A binder at this site had to solve two chemical problems at once. The target, a GntR-family transcriptional regulator from Gemmiger formicilis (possibly just one domain of it), offered a strand whose backbone could accept a hydrogen-bonding partner. Beside it lay leucine and aromatic side chains, bordered by charged groups. All structures and binding outcomes described here came from computation, and none was measured.

Target sequence: MRGIGTVINRDVVNLARRMDQKFEFTQMIRARGMQPNSDDLRVSRHTADADAAQALNISLDTPVYYICRRVLADNTPVLFSTDIVPCSLFGTTRTDGIDFTRPIFNILDEACGIQVSSTITHLRAAMGDPAVRHALALQHDQALLELSETCYSRLCRPVLRCRTFYTDFF

Starting minibinder: SISVSIRLTPDDDDDDDDDDAYVLSVVVEIGGFTLPLYYPVKGGRYKLIAMADESDGNLDVTLHIEFDN

Computed backbone of the complex, before any changes:
């Protein structure tokens, strides 16, 4: 079986997808009779790793923000996500006042003047590295679903790299 | 097995009569997982290409989505 391409109506959007999609996962968790939560929001600044450097077309020494969090169902982690944004997109704007719980596309628009106009998303089964497996508190050798995404501006420049791991809860 | 299902529905936002807001739902079934992805789509216009590969014993899906304001 080979892949299938589908072209449907093209539309212009103001995207709050990243944070709004996490809100939708909250409602999925509630629909199963469980209590959703999110924790471990961490925003750190360091140089890009190899995956981020390649996806964002930046050097390995380029400073980036890493924005990590977990989503939980009844205190069990079900999702671990990392959003990676080049620091240079913020220019001289002070970031200590930015609420990184807000949708990342809205942050890019409001703080950086950047509208995401396209995405390339890759989904595959993966085991995750030990840090991911620890973050998800995995007790078994279970496979995860890995979502890797690169988001592009209207100028076709990569501006956001996302990696998310989903447990078999989904 | 792999499936990708796409649906465009009106957003249930009744506070603004002048705004045609839609939600693009992309539901990916892959390897026993079901992953719904949602995109708010003002005006209902987008382009999506989905590619799936099962031929080497690995399952993966690539989605390319363009949003046009």
């Amino acid at each position: 079986m080979r892949g299938i391409g589908t072209v449907i109506n093209r539309d212009v959007v103001n995207l709050a997808r990243r944070m709004d999609q996490k809100f939708e996962f909250t409602q999925m968790i509630r629909a199963r009779g469980m209590q959703p939560n999110s924790d471990d929001l961490r925003v750190s600044r360091h140089t890009a790793d190899a995956d981020a450097a390649q996806a964002l077309n930046i050097s390995l020494d380029t400073p980036v923000y890493y924005i990590c969090r977990r989503v939980l169902a009844d205190n069990t982690p079900v999702l671990f996500s990392t959003d990676i944004v080049p620091c240079s997109l913020f220019g001289t704007t002070r970031t200590d006042g930015i609420d990184f719980t807000r949708p990342i596309f809205n942050i890019l628009d409001e703080a950086c003047g950047i509208q995401v106009s396209s995405t390339i998303t890759h989904l595959r089964a993966a085991m995750g590295d030990p840090a991911v497996r620890h973050a998800l508190a995995l007790q078994h050798d279970q496979a995860l679903l890995e979502l890797s995404e690169t988001c592009y501006s209207r100028l076709c420049r990569p501006v956001l790299r996302c990696r998310t791991f989903y447990t078999d809860f989904f | 097995s792999i499936s990708v299902s796409i649906r465009l529905t009106p957003d249930d936002d009744d506070d603004d009569d002048d705004d045609d807001a839609y939600v693009l739902s992309v539901v990916v079934e892959i390897g026993g997982f079901t992953l719904p992805l949602y995109y708010p789509v003002k005006g209902g216009r987008y382009k999506l290409i989905a590619m799936a590969d099962e031929s080497d014993g690995n399952l993966d899906v690539t989605l390319h989505i363009e949003f046009d304001n």

In the starting model, the binder's fifth strand paired with the target's backbone from Ser117 to Leu123. Its third strand crossed the neighbouring surface, which included the target's Phe25, Leu145 and Tyr166. Each mutant was made from the running best and compared with it, beginning with this design.

## Leu37 to Glu

Changing the binder's Leu37 to Glu made the design rank far lower. The leucine, on the third strand, had only grazed the target's Gln21 and Leu147, yet with glutamate the model could no longer place the binder reliably. A charge may have been costly in a partly sheltered spot, or may have disturbed the binder's fold.

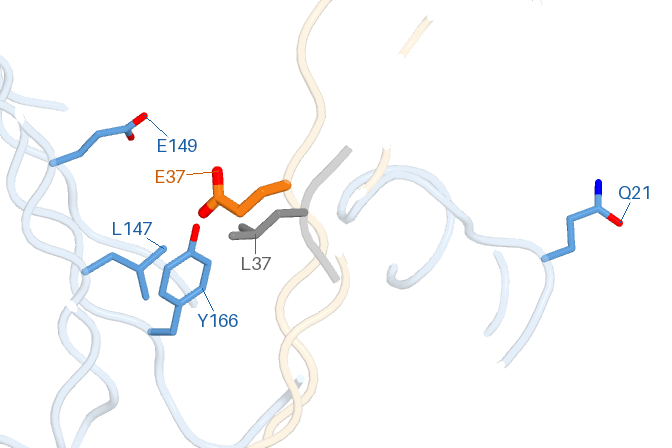
Leu37 to Glu near the target's Gln21, Leu147, Glu149 and Tyr166, with the old side chain gray, the new one orange and target residues blue. Each close-up shows one of several predicted models, with close polar atoms joined by dashes; the text counts only contacts that most of the models share.

## Ile65 to Val

With Ile65 changed to Val, the mutant ranked higher and became the running best. Both residues, on the fifth strand, made the same backbone hydrogen bond with the target's Thr119. Valine keeps the branching that suits a strand but is one carbon smaller, which perhaps let the binder settle better as it repositioned. The contacts alone did not explain the gain.

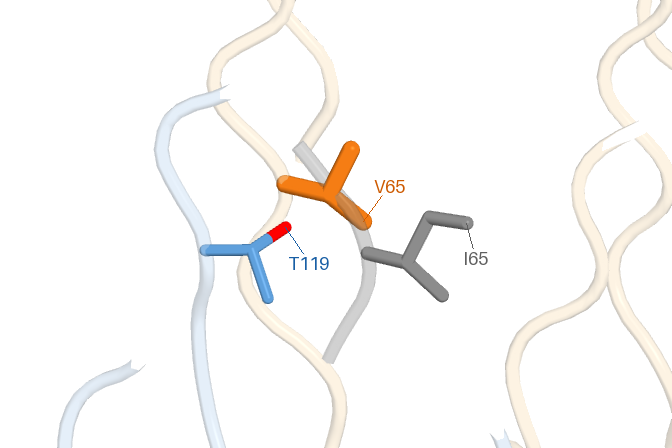
Ile65 to Val beside the target's Thr119.

## Ile30 to Trp

Ile30 to Trp, on the second strand, scored far below the running best. Isoleucine had rested against the target's Leu145, whereas tryptophan met Ala125. The binder moved, its Thr62 gaining contact with the target's His122 and its Pro36 leaving Phe25. The large ring system probably did not fit the existing arrangement.

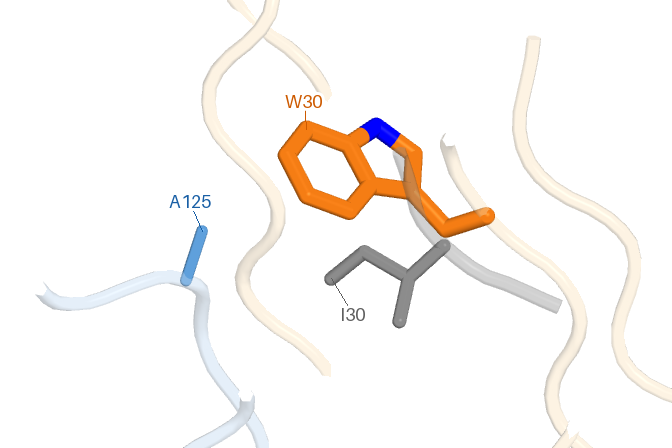
Ile30 to Trp near the target's Ala125, with the old binder overlaid on the new pose.

## Ser3 to Glu

The modelled interface deteriorated when Ser3 became Glu. Neither residue, on the first strand, kept any lasting contact with the target. The binder nevertheless shifted, and its Thr62 replaced Asp60 in lying against the target's His122. The effect seemed indirect, and its cause was unclear.

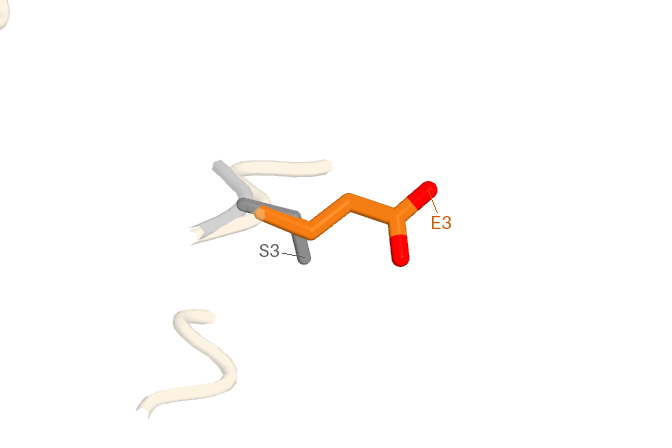
Ser3 to Glu, with the old binder overlaid on the new pose and no target residue near enough to draw.

## Phe33 to Asn

Phe33 to Asn was predicted to bind much more weakly. From the third strand, the ring had spread across the target's Leu144, Leu145, Thr167 and Asp168, while asparagine only brushed Asp168. A small polar amide presumably could not replace that broad nonpolar cover, and contacts gained elsewhere did not compensate.

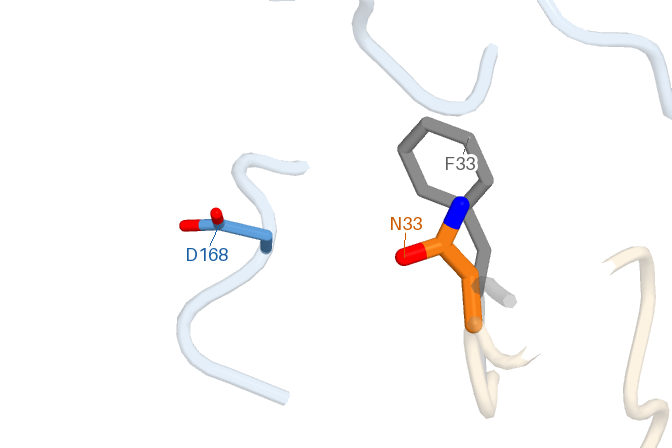
Phe33 to Asn near the target's Asp168, with the old binder overlaid on the new pose.

## Pro40 to Glu

Changing Pro40 to Glu produced a lower-ranking mutant. Proline, on the third strand, had lightly touched the target's Met19. Glutamate lay more fully against it and formed a backbone hydrogen bond with Arg17. These additions looked helpful, but losing proline's rigidity, or the accompanying movement of the binder, may have cost more.

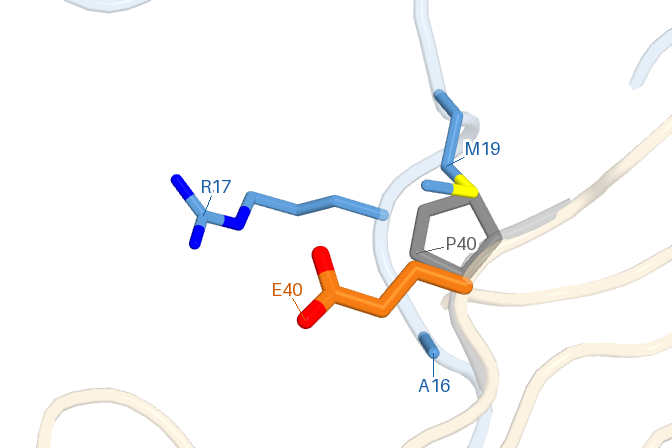
Pro40 to Glu near the target's Ala16, Arg17 and Met19, with the old binder overlaid on the new pose.

## Tyr38 to Ser

Tyr38 to Ser scored below the running best. This third-strand tyrosine had lain against the target's Glu24, and serine made a hydrogen bond to it instead. An exposed hydrogen bond competes with water, so it was plausibly worth less than the surface the ring had covered.

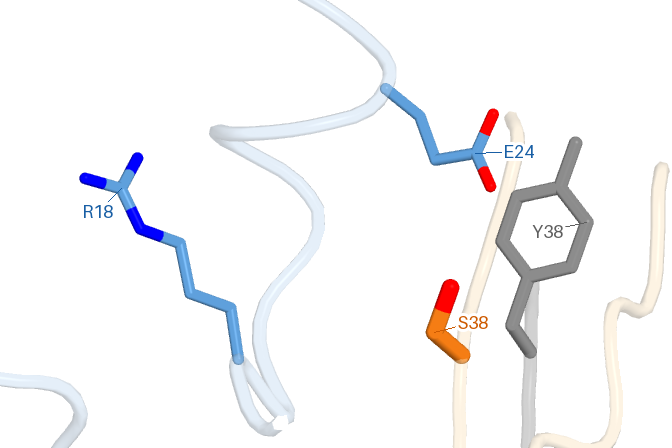
Tyr38 to Ser near the target's Arg18 and Glu24.

## Asp15 to Asn

The ranking stayed about the same after Asp15 was changed to Asn. The position sat in an acidic binder loop, and neither residue engaged the target consistently. Removing a single charge there apparently mattered little, and the change was not kept.

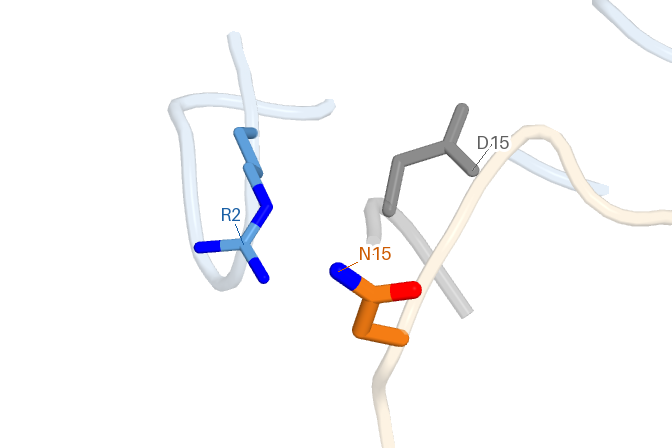
Asp15 to Asn with the target's Arg2, the old binder overlaid on the new pose.

## Asn69 to Gln

Asn69 to Gln, at the binder's C-terminus, scored about level with the running best. The backbone of asparagine had hydrogen-bonded to the target's Arg154, whereas glutamine found no stable partner. Chain ends tend to be mobile, which may be why that bond was dispensable. Asn69 stayed.

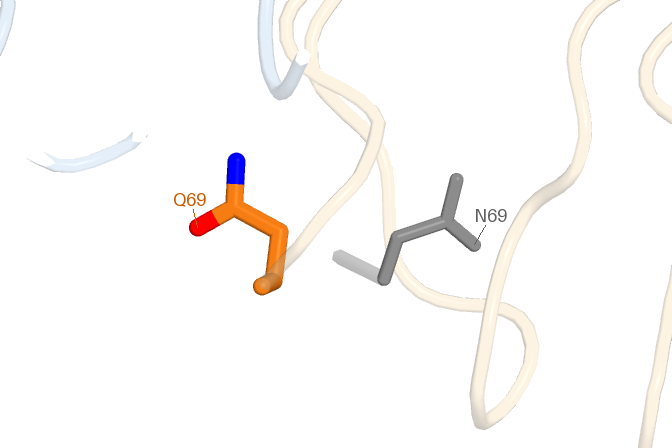
Asn69 to Gln, with the old binder overlaid on the new pose and no target residue in range.

## Leu63 to Glu

The modelled interface deteriorated sharply with Leu63 to Glu. Glutamate kept the fifth strand's backbone hydrogen bond with the target's Thr121 and added packing against it, while the binder's Asn69 lost its bond to Arg154. Since the local pairing survived, a likelier cause was a charge pushed into surroundings better suited to leucine.

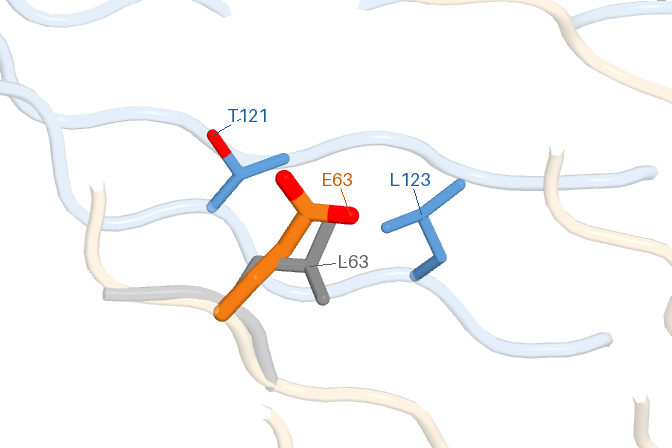
Leu63 to Glu beside the target's Thr121 and Leu123.

## Pro36 to Met

Pro36 to Met left predicted binding essentially unchanged. Proline, on the third strand, had nestled against the target's Phe25 and Met28, and methionine held no lasting contact. Either that packing contributed little or the binder's movement offset its loss. Proline was retained.

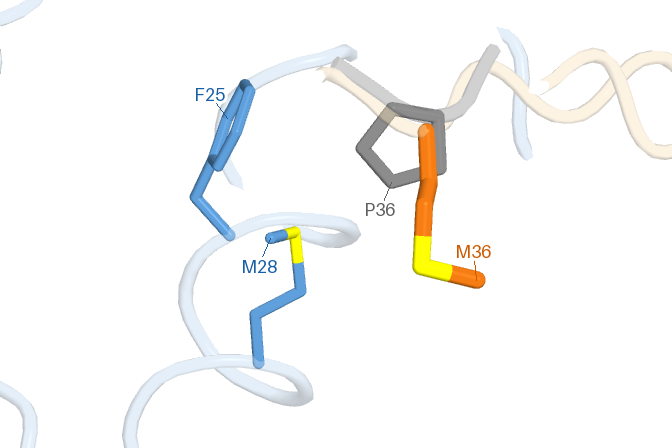
Pro36 to Met near the target's Phe25 and Met28.

## Phe33 to His

When Phe33 was changed to His, the mutant ranked lower. Histidine still reached the target's Leu145 but lost the packing with Leu144, Thr167 and Asp168. Its smaller, more polar ring fared better than asparagine had, suggesting that the position rewarded flat, nonpolar area.

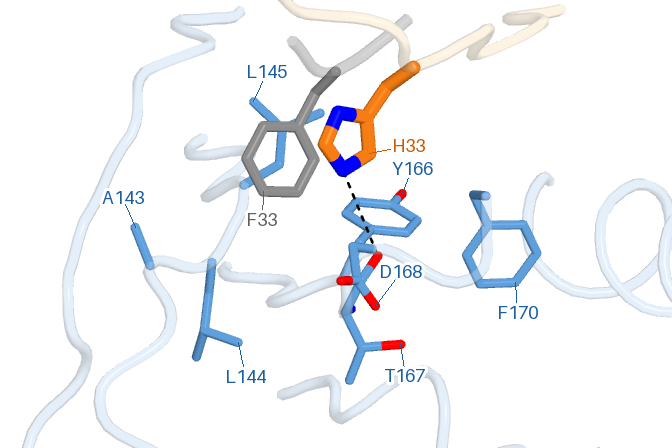
Phe33 to His among target residues including Leu144, Leu145, Thr167 and Asp168.

## Thr34 to Glu

Thr34 to Glu was predicted to bind more weakly. Threonine had skimmed the target's Phe170, and glutamate skimmed Phe25 and Met28 instead. Its third-strand neighbours rearranged, with Phe33 trading the target's Asp168 for Phe25 and Leu35 trading Leu145 for Leu147. Losing a strand-favoring residue between them may have unsettled their fit.

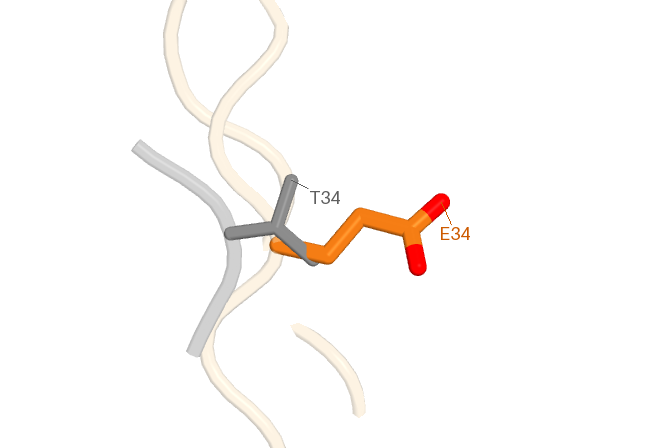
Thr34 to Glu, with the old binder overlaid on the new pose and no target residue close enough to show.

## Leu35 to Phe

Changing Leu35 to Phe put the design far below the running best. Leucine had sat against the target's Phe25, Leu145 and Tyr166. Phenylalanine kept these and also reached Leu123 and Leu147, but the binder moved and its Ile30 left Leu145. The wider contact may have reflected crowding by a rigid ring.

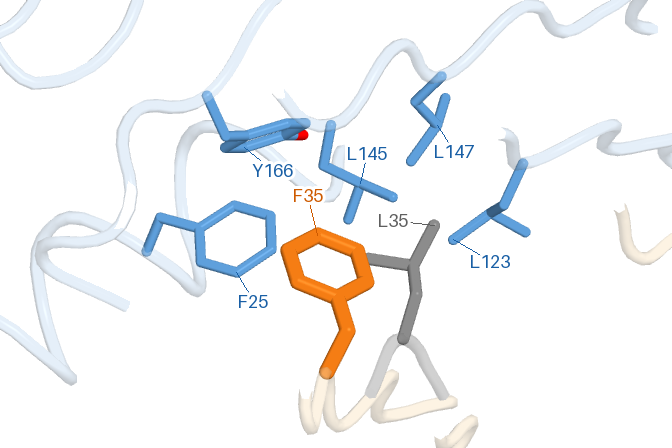
Leu35 to Phe among the target's Phe25, Leu123, Leu145, Leu147 and Tyr166.

## Leu35 to Asn

Leu35 to Asn ranked far lower. In place of leucine's fit against the target's Phe25, Leu145 and Tyr166, the model gave no dependable binding arrangement. Asparagine resembles leucine in shape, but its short side chain would probably have stranded a polar amide among nonpolar groups.

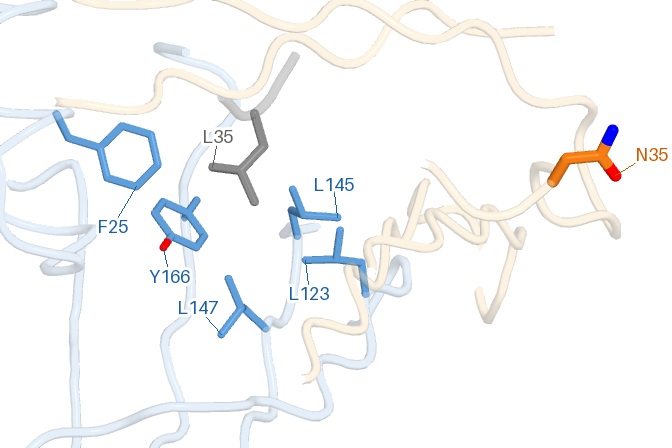
Leu35 to Asn overlaid on the earlier design's pose, among the target's Phe25, Leu123, Leu145, Leu147 and Tyr166.

## Leu59 to Pro

Leu59 to Pro was predicted to bind more tightly, and joined Val65 in the running best. In the loop before the fifth strand, both residues only grazed the target's Leu123, Arg124 and Ala125. The binder shifted and its Ile30 lost Leu145, so new contacts did not explain the result. Proline restricts the backbone and may have held the loop ready for strand pairing.

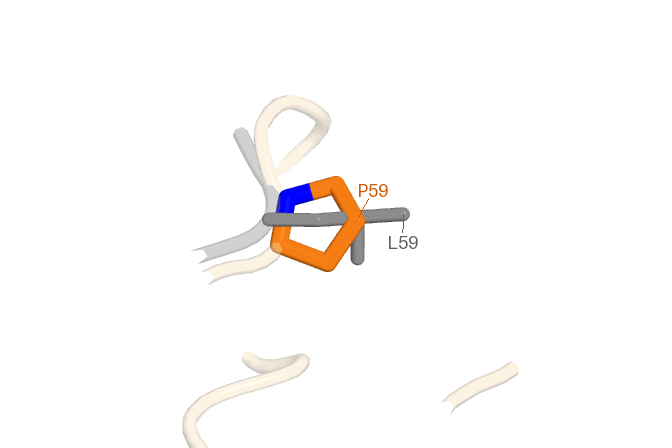
Leu59 to Pro, with no target residue near enough to draw.

## Glu66 to Ile

Glu66 to Ile made no appreciable difference to the ranking. Both side chains lay against the target's Ser118, suggesting that this fifth-strand position did not need a charge. The binder's Asp68 gained a backbone bond with Ser117 while its Asn69 lost a bond to Val116, possibly an even trade. The change was set aside.

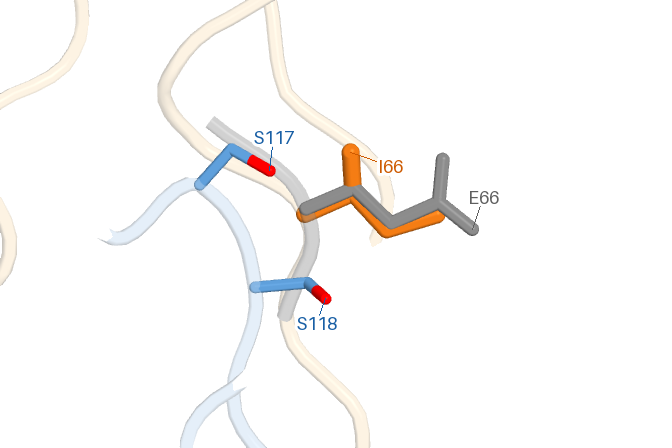
Glu66 to Ile beside the target's Ser117 and Ser118.

## Leu35 to Arg

With Leu35 changed to Arg, the mutant scored on a par with the running best. Arginine kept leucine's contacts with the target's Leu145 and Tyr166, reached Leu123, and hydrogen-bonded to Tyr166 and the backbone of Gln21. Its flexible hydrocarbon stem could plausibly stand in for leucine while its charged tip found polar partners, something neither rigid phenylalanine nor short asparagine could offer. Leucine remained.

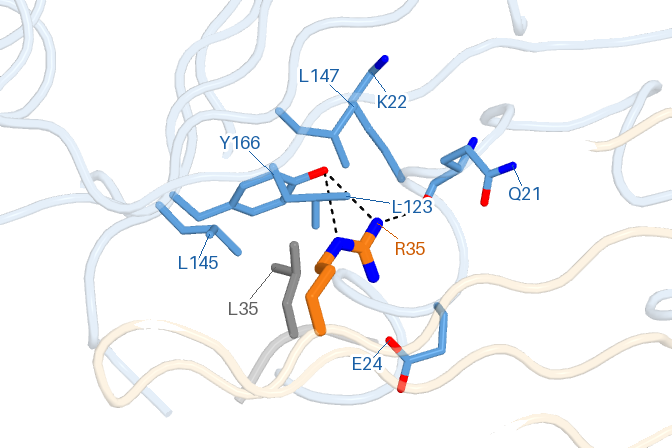
Leu35 to Arg among target residues including Gln21, Leu123, Leu145 and Tyr166.

## His64 to Leu

The modelled interface held roughly steady with His64 to Leu. Both fifth-strand residues rested against the target's Ile120. A more hydrophobic partner for isoleucine brought no evident benefit, perhaps because the spot was partly exposed, and histidine was kept.

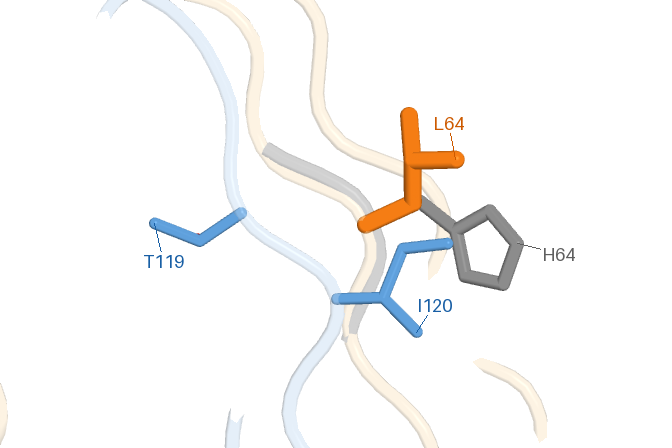
His64 to Leu beside the target's Thr119 and Ile120.

## What the predictions favor

The best design overall carried Ile65 to Val and Leu59 to Pro. It ranked far higher than the start, and its interface was predicted with confidence.

Final sequence: SISVSIRLTPDDDDDDDDDDAYVLSVVVEIGGFTLPLYYPVKGGRYKLIAMADESDGNPDVTLHVEFDN

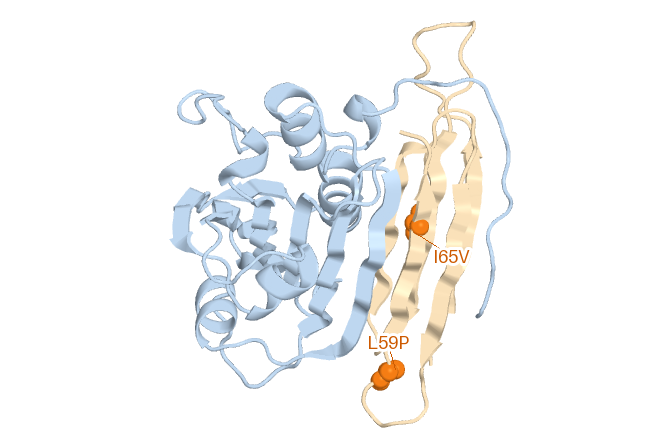
The final complex, with the target pale blue, the binder pale orange and the side chains that differ from the start as orange spheres.

The predictions favored a binder strand paired along the target's backbone, with Val61, Leu63, Val65 and Phe67 bonded to the target's Leu123, Thr121, Thr119 and Ser117, respectively. Leucine was strongly preferred to glutamate at 63, valine to isoleucine more moderately at 65, and proline to leucine in the preceding loop at 59. Positions 64 and 66 accepted either polar or nonpolar residues.

On the binder's third strand, the models favored a broad nonpolar ring at 33, against the target's Leu144, Leu145 and Asp168. Position 35 called for a flexible side chain with enough hydrocarbon to meet Leu145 and Tyr166, supplied by leucine or arginine. Tyrosine at 38 suited the target's Glu24 better than serine did.

The changes to avoid were extra bulk at 30, a rigid ring or short amide at 35, smaller polar residues at 33, and glutamate at 3, 34, 40 and especially 37 and 63. Added contacts were a poor guide by themselves: the predictions favored preserving the nonpolar fit and the paired strand, with small adjustments in and beside that strand.